# Nanobody mutations against the modifier of suppressor tRNAs

The target was the modifier of suppressor tRNAs from Tevenvirinae.

Target sequence: MKQQLTQDQFEDILFNPDLTVVQKDVSGHLEHTTYAYVYQGALAVYAAVRHITEAGTTYWKEAI

Starting nanobody, numbered sequentially along the chain: EVQLVESGGGLVQTGGSLRLSCTASGSIFSFFLMGWYRQVPGTQYELVAGIFADGSTIYEDSVKGRFTISRDNAKNTLYLQMNSLKPEDTGMYYCAGRTYSYPDMSWGQGTQVTVSS

Computed backbone of the complex, before any changes:
């Protein structure tokens, strides 16, 4: 299930110093997606996502 | 692990300026994000300014228009230019970031900024 985020909520997750975050960037034609996988111990629990297109930027989080 | 070393803190009067520097032992482009955080004793850390690998920046509302985060590729250094300083900007300032290979936040040791009336 995807939960929409604001830009501020996405940034709060990535810059939260108490979280363990692994980032993966995927680029395509006129498209860029950033996945920030948030871990609890050895398990990724959710991803915060930034999706950039010509139409604009959207943010969400989704459970893993 | 990449080591971060801050410098440039000090005592300044209200309205003054300081430039903080953060030098990385490895490439600063190993970081997918970096930022400056500050803490007044007895409070939690707050993000002051951040920068992503693609160069996009964010700022806490209270510092917008006064502070500028930037990177110098040739010097492998992250900067925070602080202008129009106010007493409420007083605190310990930390350089920090996350690399693609190390998921926990890496921190510098901090540099004190004190703004007098």
């Amino acid at each position: 299930m995807k939960q929409q985020l604001t830009q501020d909520q996405f940034e709060d997750i990535l810059f939260n110093p108490d979280l363990t975050v692994v980032q993966k960037d995927v680029s395509g034609h006129l498209e860029h997606t950033t996945y920030a996988y948030v871990y609890q111990g050895a398990l990724a629990v959710y991803a915060a996502v930034r999706h950039i297109t010509e139409a604009g930027t959207t943010y969400w989080k989704e459970a893993i | 692990e990449v080591q971060l070393v801050e410098s440039g803190g000090g005592l300044v009067q209200t309205g003054g300026s300081l430039r903080l520097s953060c030098t990385a032992s490895g490439s600063i482009f190993s970081f997918f994000l970096m930022g400056w955080y500050r803490q007044v004793p007895g409070t939690q850390y707050e993000l002051v300014a951040g920068i992503f690998a693609d160069g996009s920046t964010i700022y806490e509302d209270s510092v917008k228009g006064r502070f500028t985060i930037s990177r110098d590729n040739a010097k492998n250094t992250l900067y925070l230019q602080m202008n129009s300083l106010k007493p409420e900007d007083t605190g310990m300032y930390y350089c920090a970031g996350r690399t693609y290979s190390y998921p926990d936040m890496s921190w510098g040791q901090g540099t004190q900024v004190t703004v007098s009336s």

All structures and outcomes were computed, and none was checked by experiment.

## 1. Asp54Tyr/Tyr100Phe/Asp104Gly

The first mutant combined Asp54Tyr in CDR2 with Tyr100Phe/Asp104Gly in CDR3, and it ranked far worse than the starting design. Asp54 had formed a salt bridge with target Arg50, Asp104 had hydrogen-bonded to target Thr20, and Tyr100 had only grazed target Gln23 and Asp25. The mutant could not be placed reliably. Removing both carboxylates may have been costly, but the individual effects were inseparable.

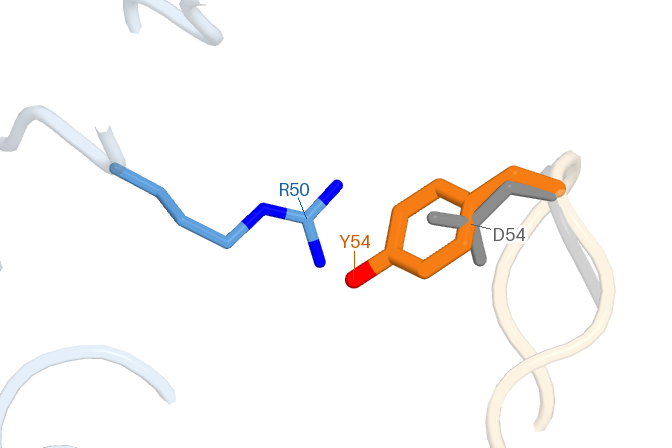
Asp54Tyr near target Arg50, overlaid on the earlier pose, with the old side chain gray, the new one orange and target residues blue. In every panel, a dashed line is a polar contact in that particular model; the description keeps to bonds found in a majority of the models.

## 2. Pro103Arg

With Pro103Arg in CDR3, predicted affinity fell steeply. The proline had rested against Thr20 and Val22 on a target strand and shared a backbone hydrogen bond with Val21. No dependable complex emerged with arginine. Proline restricts the backbone, and it may have held the loop in a shape suited to pairing with that strand.

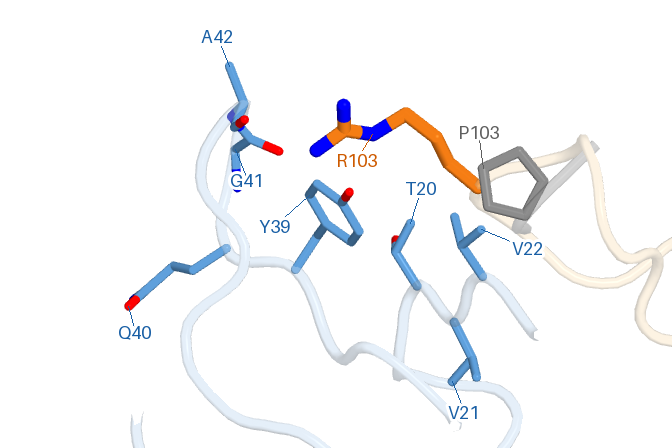
Pro103Arg overlaid on the earlier pose, with target Thr20, Val21, Val22 and Tyr39 to Ala42.

## 3. Gly50Leu

The CDR2 mutant Gly50Leu was predicted to bind much more weakly. Gly50 had made only glancing contact with target Phe15, and the leucine mutant had no well-defined position on the target. The absence of a side chain here probably left room for the phenyl ring.

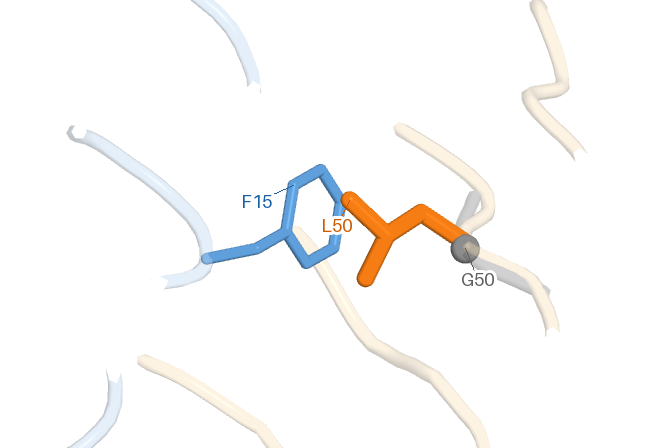
Gly50Leu beside target Phe15, superimposed on the earlier pose.

## 4. Phe32Leu

Computed binding went down with Phe32Leu in CDR1. Phe32 had lain against target Gln23, whereas the mutant's placement was uncertain, so the contacts did not reveal why leucine suited the site less well. The starting sequence remained the working design.

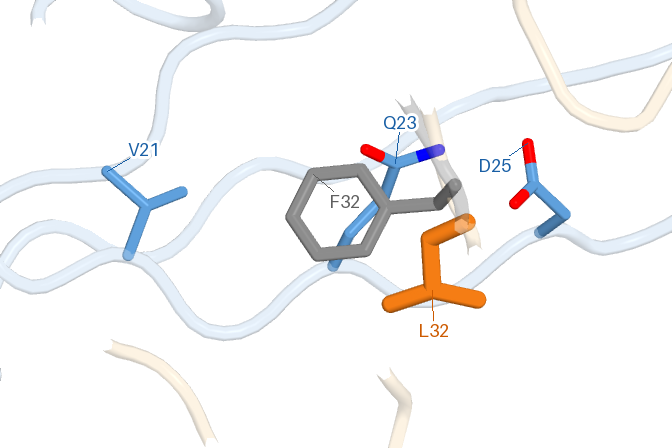
Phe32Leu with target Val21, Gln23 and Asp25.

## 5. Gly50Asn

Gly50Asn, in CDR2, ranked far worse. The glycine's faint contact with target Phe15 again gave way to an unresolved complex. Since a polar side chain fared poorly, as the hydrophobic leucine had, lack of space seemed a likelier cause than polarity.

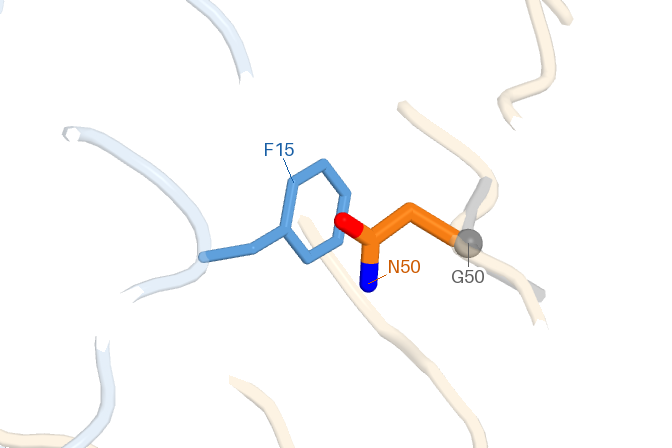
Gly50Asn and target Phe15, overlaid on the earlier pose.

## 6. Ile58Lys

Predicted affinity rose with Ile58Lys in CDR2, and this mutant became the working design. Ile58 had leaned against Glu11 and Phe15 on a target helix. Lysine kept those contacts and added salt bridges to target Asp8, Glu11 and Asp12, while the nanobody's framework Tyr37 gained contact with target Pro17. Lysine apparently suited this boundary between nonpolar and acidic surface, its methylene chain standing in for isoleucine while its amine reached the carboxylates.

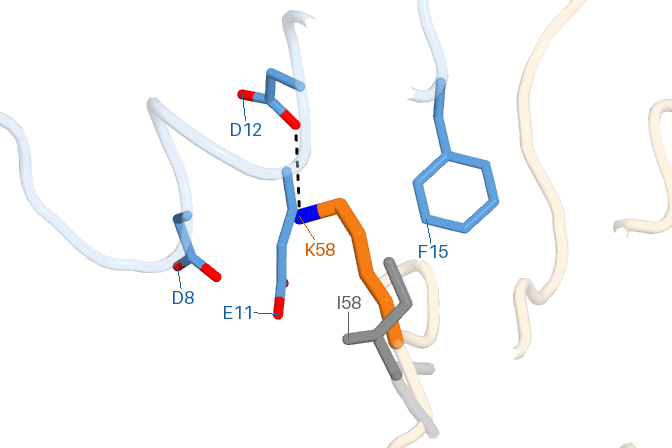
Ile58Lys with target Asp8, Glu11, Asp12 and Phe15.

## 7. Phe32Ser/Arg98Tyr/Met105Gly

For Phe32Ser/Arg98Tyr/Met105Gly, spanning CDR1 and CDR3, computed binding went down sharply against the working design. Arg98 had hydrogen-bonded to the target backbone at Leu14, Asn16 and Leu19 and touched Val21. Met105 had covered target Pro17, and Phe32 had met target Gln23. The mutant yielded no trustworthy arrangement. Tyrosine cannot reproduce the spread of hydrogen-bond donors on a guanidinium group, nor glycine the surface of methionine, but no single mutation could be blamed.

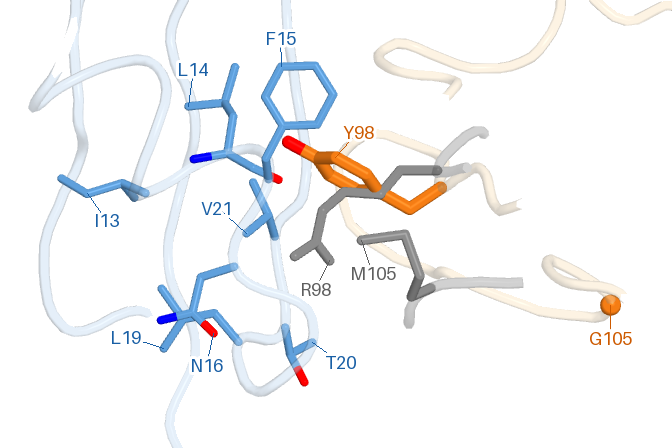
Arg98Tyr/Met105Gly superimposed on the earlier pose, with target Ile13 to Asn16 and Leu19 to Val21.

## 8. Phe32Leu/Lys58Ile/Asp104Tyr

Phe32Leu/Lys58Ile/Asp104Tyr altered all three CDRs and ranked far worse. It removed the lysine that paired with target Asp8, Glu11 and Asp12, the aspartate that bonded to Thr20, and the ring beside Gln23, and its position on the target was uncertain. Leu32 and Ile58 had each already compared unfavorably with the residues they replaced here, so the result said little about Tyr104 itself.

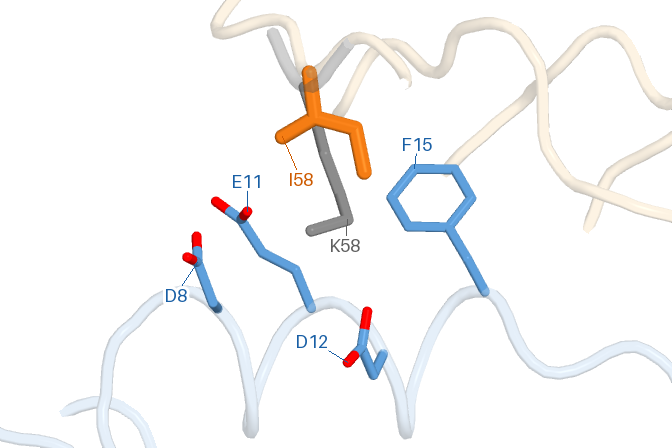
Lys58Ile with target Asp8, Glu11, Asp12 and Phe15.

## 9. Leu33Ile/Phe52Leu/Ala53Gly

The mutant carrying Leu33Ile in CDR1 and Phe52Leu/Ala53Gly in CDR2 was predicted to bind more tightly, and all three mutations entered the working design. Ile33 retained the leucine's contacts with target Leu14 and Phe15. Leu52 still met target Glu11 and Phe15 but lost Leu14, and position 53 had no persistent contact before or after.

Elsewhere on the nanobody, Phe32 reached target Val21, and Tyr100 settled against target Gln23 and hydrogen-bonded to Asp25. These gains suggested a small adjustment in fit, although this mutant alone could not show which mutation mattered.

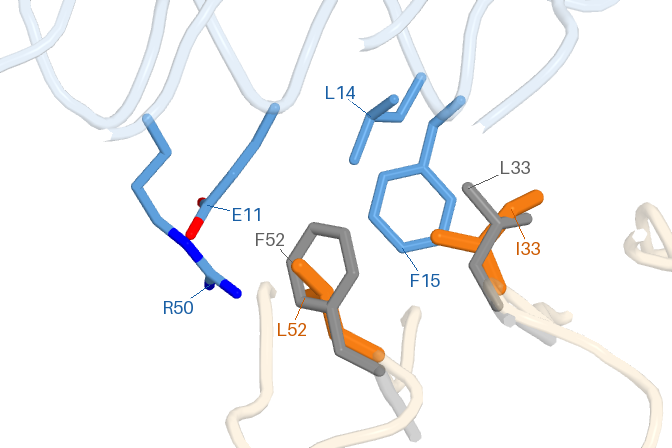
Phe52Leu/Leu33Ile with target Glu11, Leu14, Phe15 and Arg50.

## 10. Leu52Phe

The CDR2 reversion Leu52Phe ranked worse, and leucine was retained. Phenylalanine regained target Leu14 while keeping Glu11 and Phe15, so touching more of the target did not in itself help. This comparison isolated a preference for Leu52 alongside Ile33 and Gly53, perhaps because the smaller side chain fitted more easily against the helix.

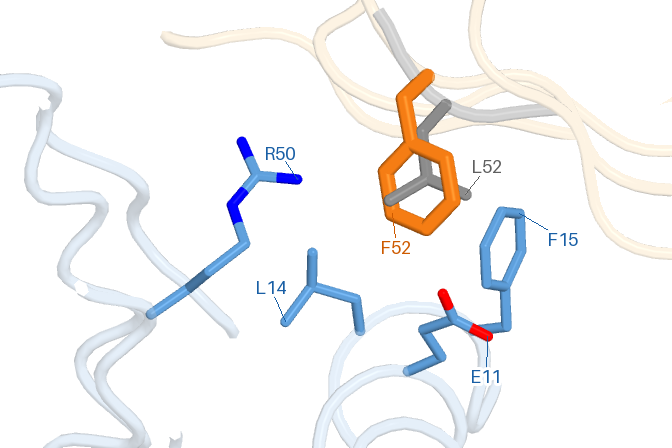
Leu52Phe with target Glu11, Leu14, Phe15 and Arg50.

## 11. Phe32Ile/Lys58Glu/Arg98Tyr

Under Phe32Ile/Lys58Glu/Arg98Tyr, with a mutation in each CDR, predicted affinity fell markedly. In the working design, Phe32 had contacted target Val21 and Gln23, Lys58 had formed salt bridges with Asp8 and Asp12, and Arg98 had bonded to the backbone of Leu14, Asn16 and Leu19. No reliable complex was obtained for the mutant. Glutamate would be expected to repel the acidic helix, and tyrosine to disrupt the backbone bonds, but their shares of the loss were unknown.

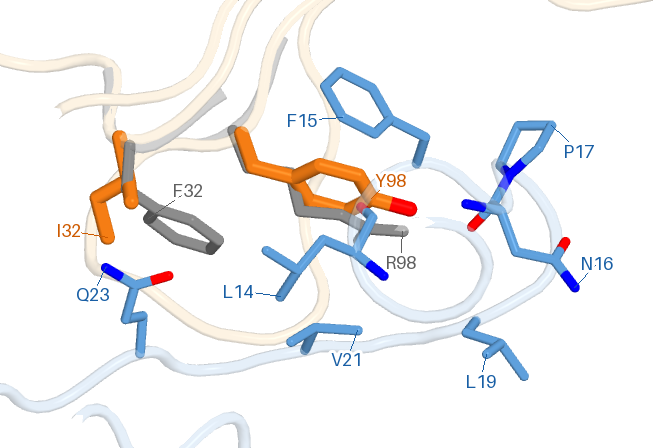
Arg98Tyr/Phe32Ile overlaid on the earlier pose, with target Leu14 to Pro17, Leu19, Val21 and Gln23.

## 12. Phe32Thr

Computed binding went up with Phe32Thr in CDR1, which was carried into the working design. Threonine kept the contact with target Gln23 but gave up Val21, against which the nanobody's Pro103 now rested. An aromatic ring was therefore unnecessary here. A compact, partly polar residue may have suited the glutamine and let CDR3 sit closer to the strand, though the earlier leucine result, obtained in a different background, showed that shrinking the side chain did not always help.

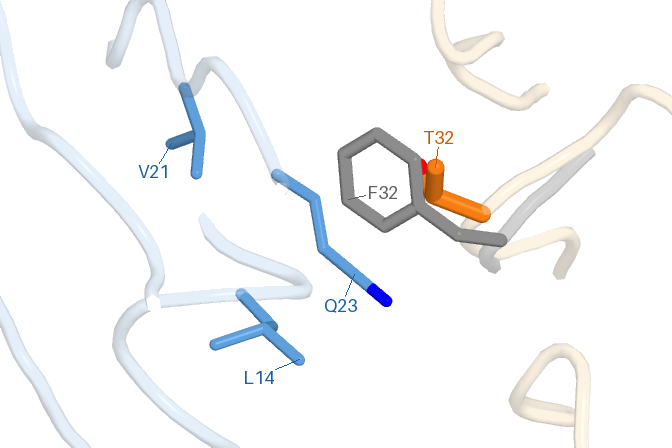
Phe32Thr with target Leu14, Val21 and Gln23.

## 13. Pro103Tyr

Pro103Tyr in CDR3 was predicted to bind more weakly than the working design. Tyrosine still lay against target Thr20 and Val22, but both the side-chain contact and the backbone hydrogen bond with Val21 disappeared. Together with the arginine mutant, this suggested that proline's compact, constrained shape supported the pairing between loop and strand.

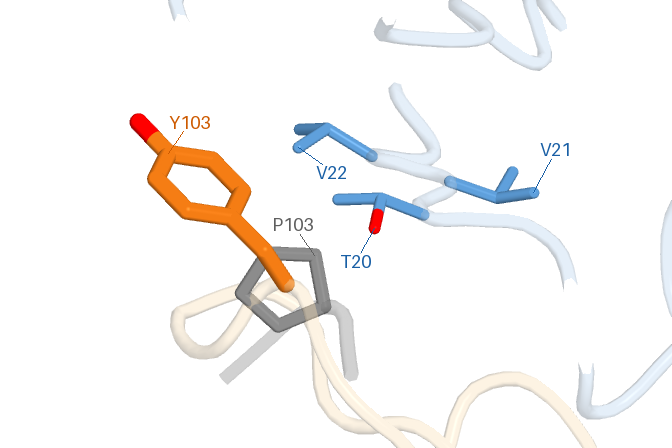
Pro103Tyr with target Thr20, Val21 and Val22.

## 14. Gly50Tyr

Introducing Gly50Tyr into CDR2 gave a mutant that ranked far worse. Where glycine had just brushed target Phe15, tyrosine produced no convincing interface. Any benefit from pairing aromatic rings was presumably outweighed by crowding.

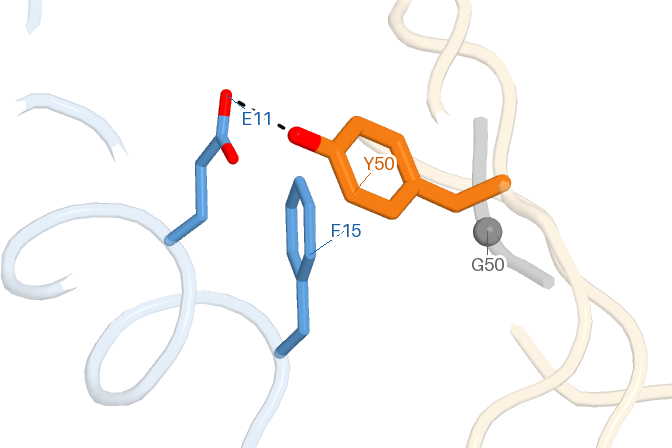
Gly50Tyr with target Glu11 and Phe15.

## 15. Gly50Trp

With Gly50Trp at the same CDR2 site, predicted affinity fell a long way. Tryptophan did press against target Phe15, which glycine had scarcely reached, so the new contact alone did not explain the result. The indole may have taken space that Phe15 needed to sit well among the surrounding nanobody residues, consistent with every other replacement of this glycine.

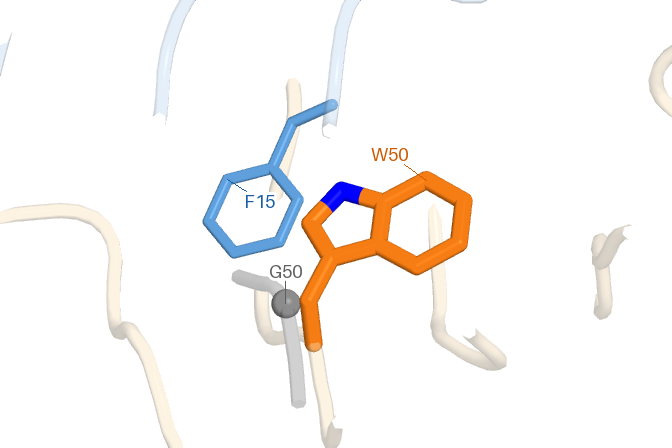
Gly50Trp beside target Phe15.

## 16. Ile33Trp

The CDR1 mutation Ile33Trp was predicted to weaken binding greatly. Ile33 had fitted against target Leu14 and Phe15, whereas the tryptophan mutant could not be positioned with confidence. Both leucine and isoleucine had been accommodated here, so the site probably had room for a medium-sized aliphatic group but not a fused ring.

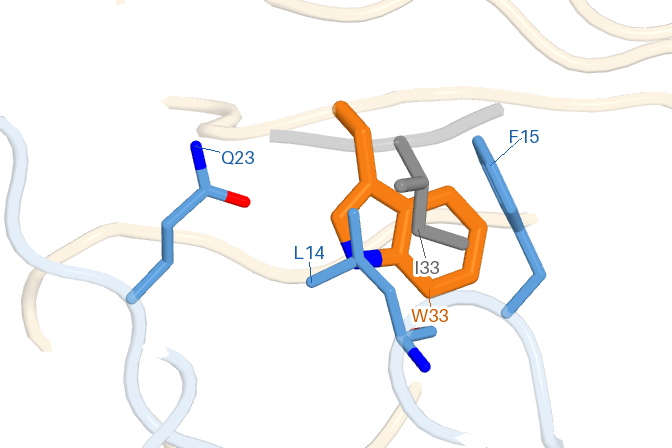
Ile33Trp with target Leu14, Phe15 and Gln23.

## 17. Leu52Phe

Leu52Phe in CDR2, now tested with Thr32 present, again ranked worse. In this working design, Leu52 contacted target Leu14 and Phe15, and phenylalanine added Glu11. The contacts offered no clear reason for the decline, but the preference for leucine held in both backgrounds.

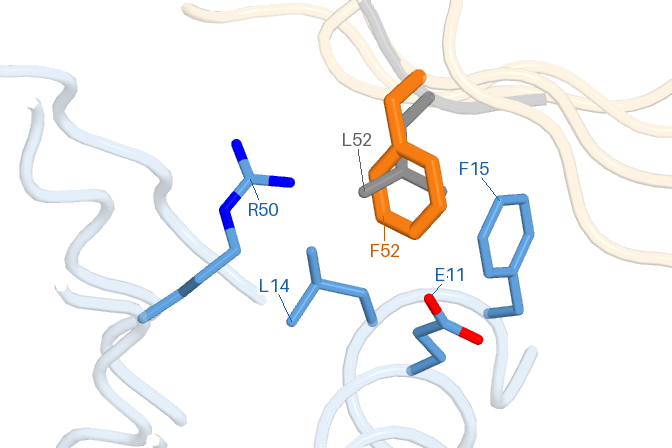
Leu52Phe among target Glu11, Leu14, Phe15 and Arg50.

## The final design and what the target favored

The best design was mutant 12, which carried Phe32Thr/Leu33Ile/Phe52Leu/Ala53Gly/Ile58Lys. It ranked far better than the starting nanobody, and its interface was predicted with confidence.

Final sequence: EVQLVESGGGLVQTGGSLRLSCTASGSIFSFTIMGWYRQVPGTQYELVAGILGDGSTKYEDSVKGRFTISRDNAKNTLYLQMNSLKPEDTGMYYCAGRTYSYPDMSWGQGTQVTVSS

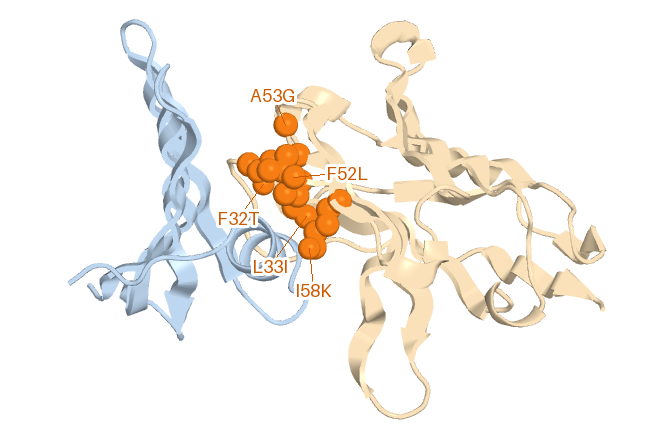
The whole final complex, with the target pale blue, the nanobody pale orange and side chains that differ from the start as orange spheres.

The predictions favored a close but uncrowded hydrophobic surface around target Leu14 and Phe15. The nanobody supplied it through medium-sized aliphatic residues, Ile33 and Leu52, together with framework Leu47, while Gly50 appeared to leave necessary space. Beside this patch, Lys58 provided both a nonpolar chain and a positive charge for the acidic helix, chiefly Asp8 and Asp12.

Along the target strand from Thr20 to Gln23, the predictions favored proline at nanobody position 103, with its backbone bond to Val21, and a small threonine at position 32.

Other contacts persisted without being tested individually. Arg98 donated hydrogen bonds to the backbone of target Leu14, Asn16 and Leu19, and Asp54 paired with target Arg50. Asp104 and Tyr100 bonded to target Thr20 and Asp25, respectively. Tyr37 bonded to the backbone of target Phe15 and joined Met105 and Trp107 around Pro17. Preserving these residues was the cautious reading of the results.

The predictions argued against adding a side chain at nanobody position 50, placing large rings at 33 or 52, replacing Pro103 with a bulky residue, or giving up the positive charge at 58. Around Phe15 in particular, they favored leaving room over adding bulk, even when the larger residue touched more of the target.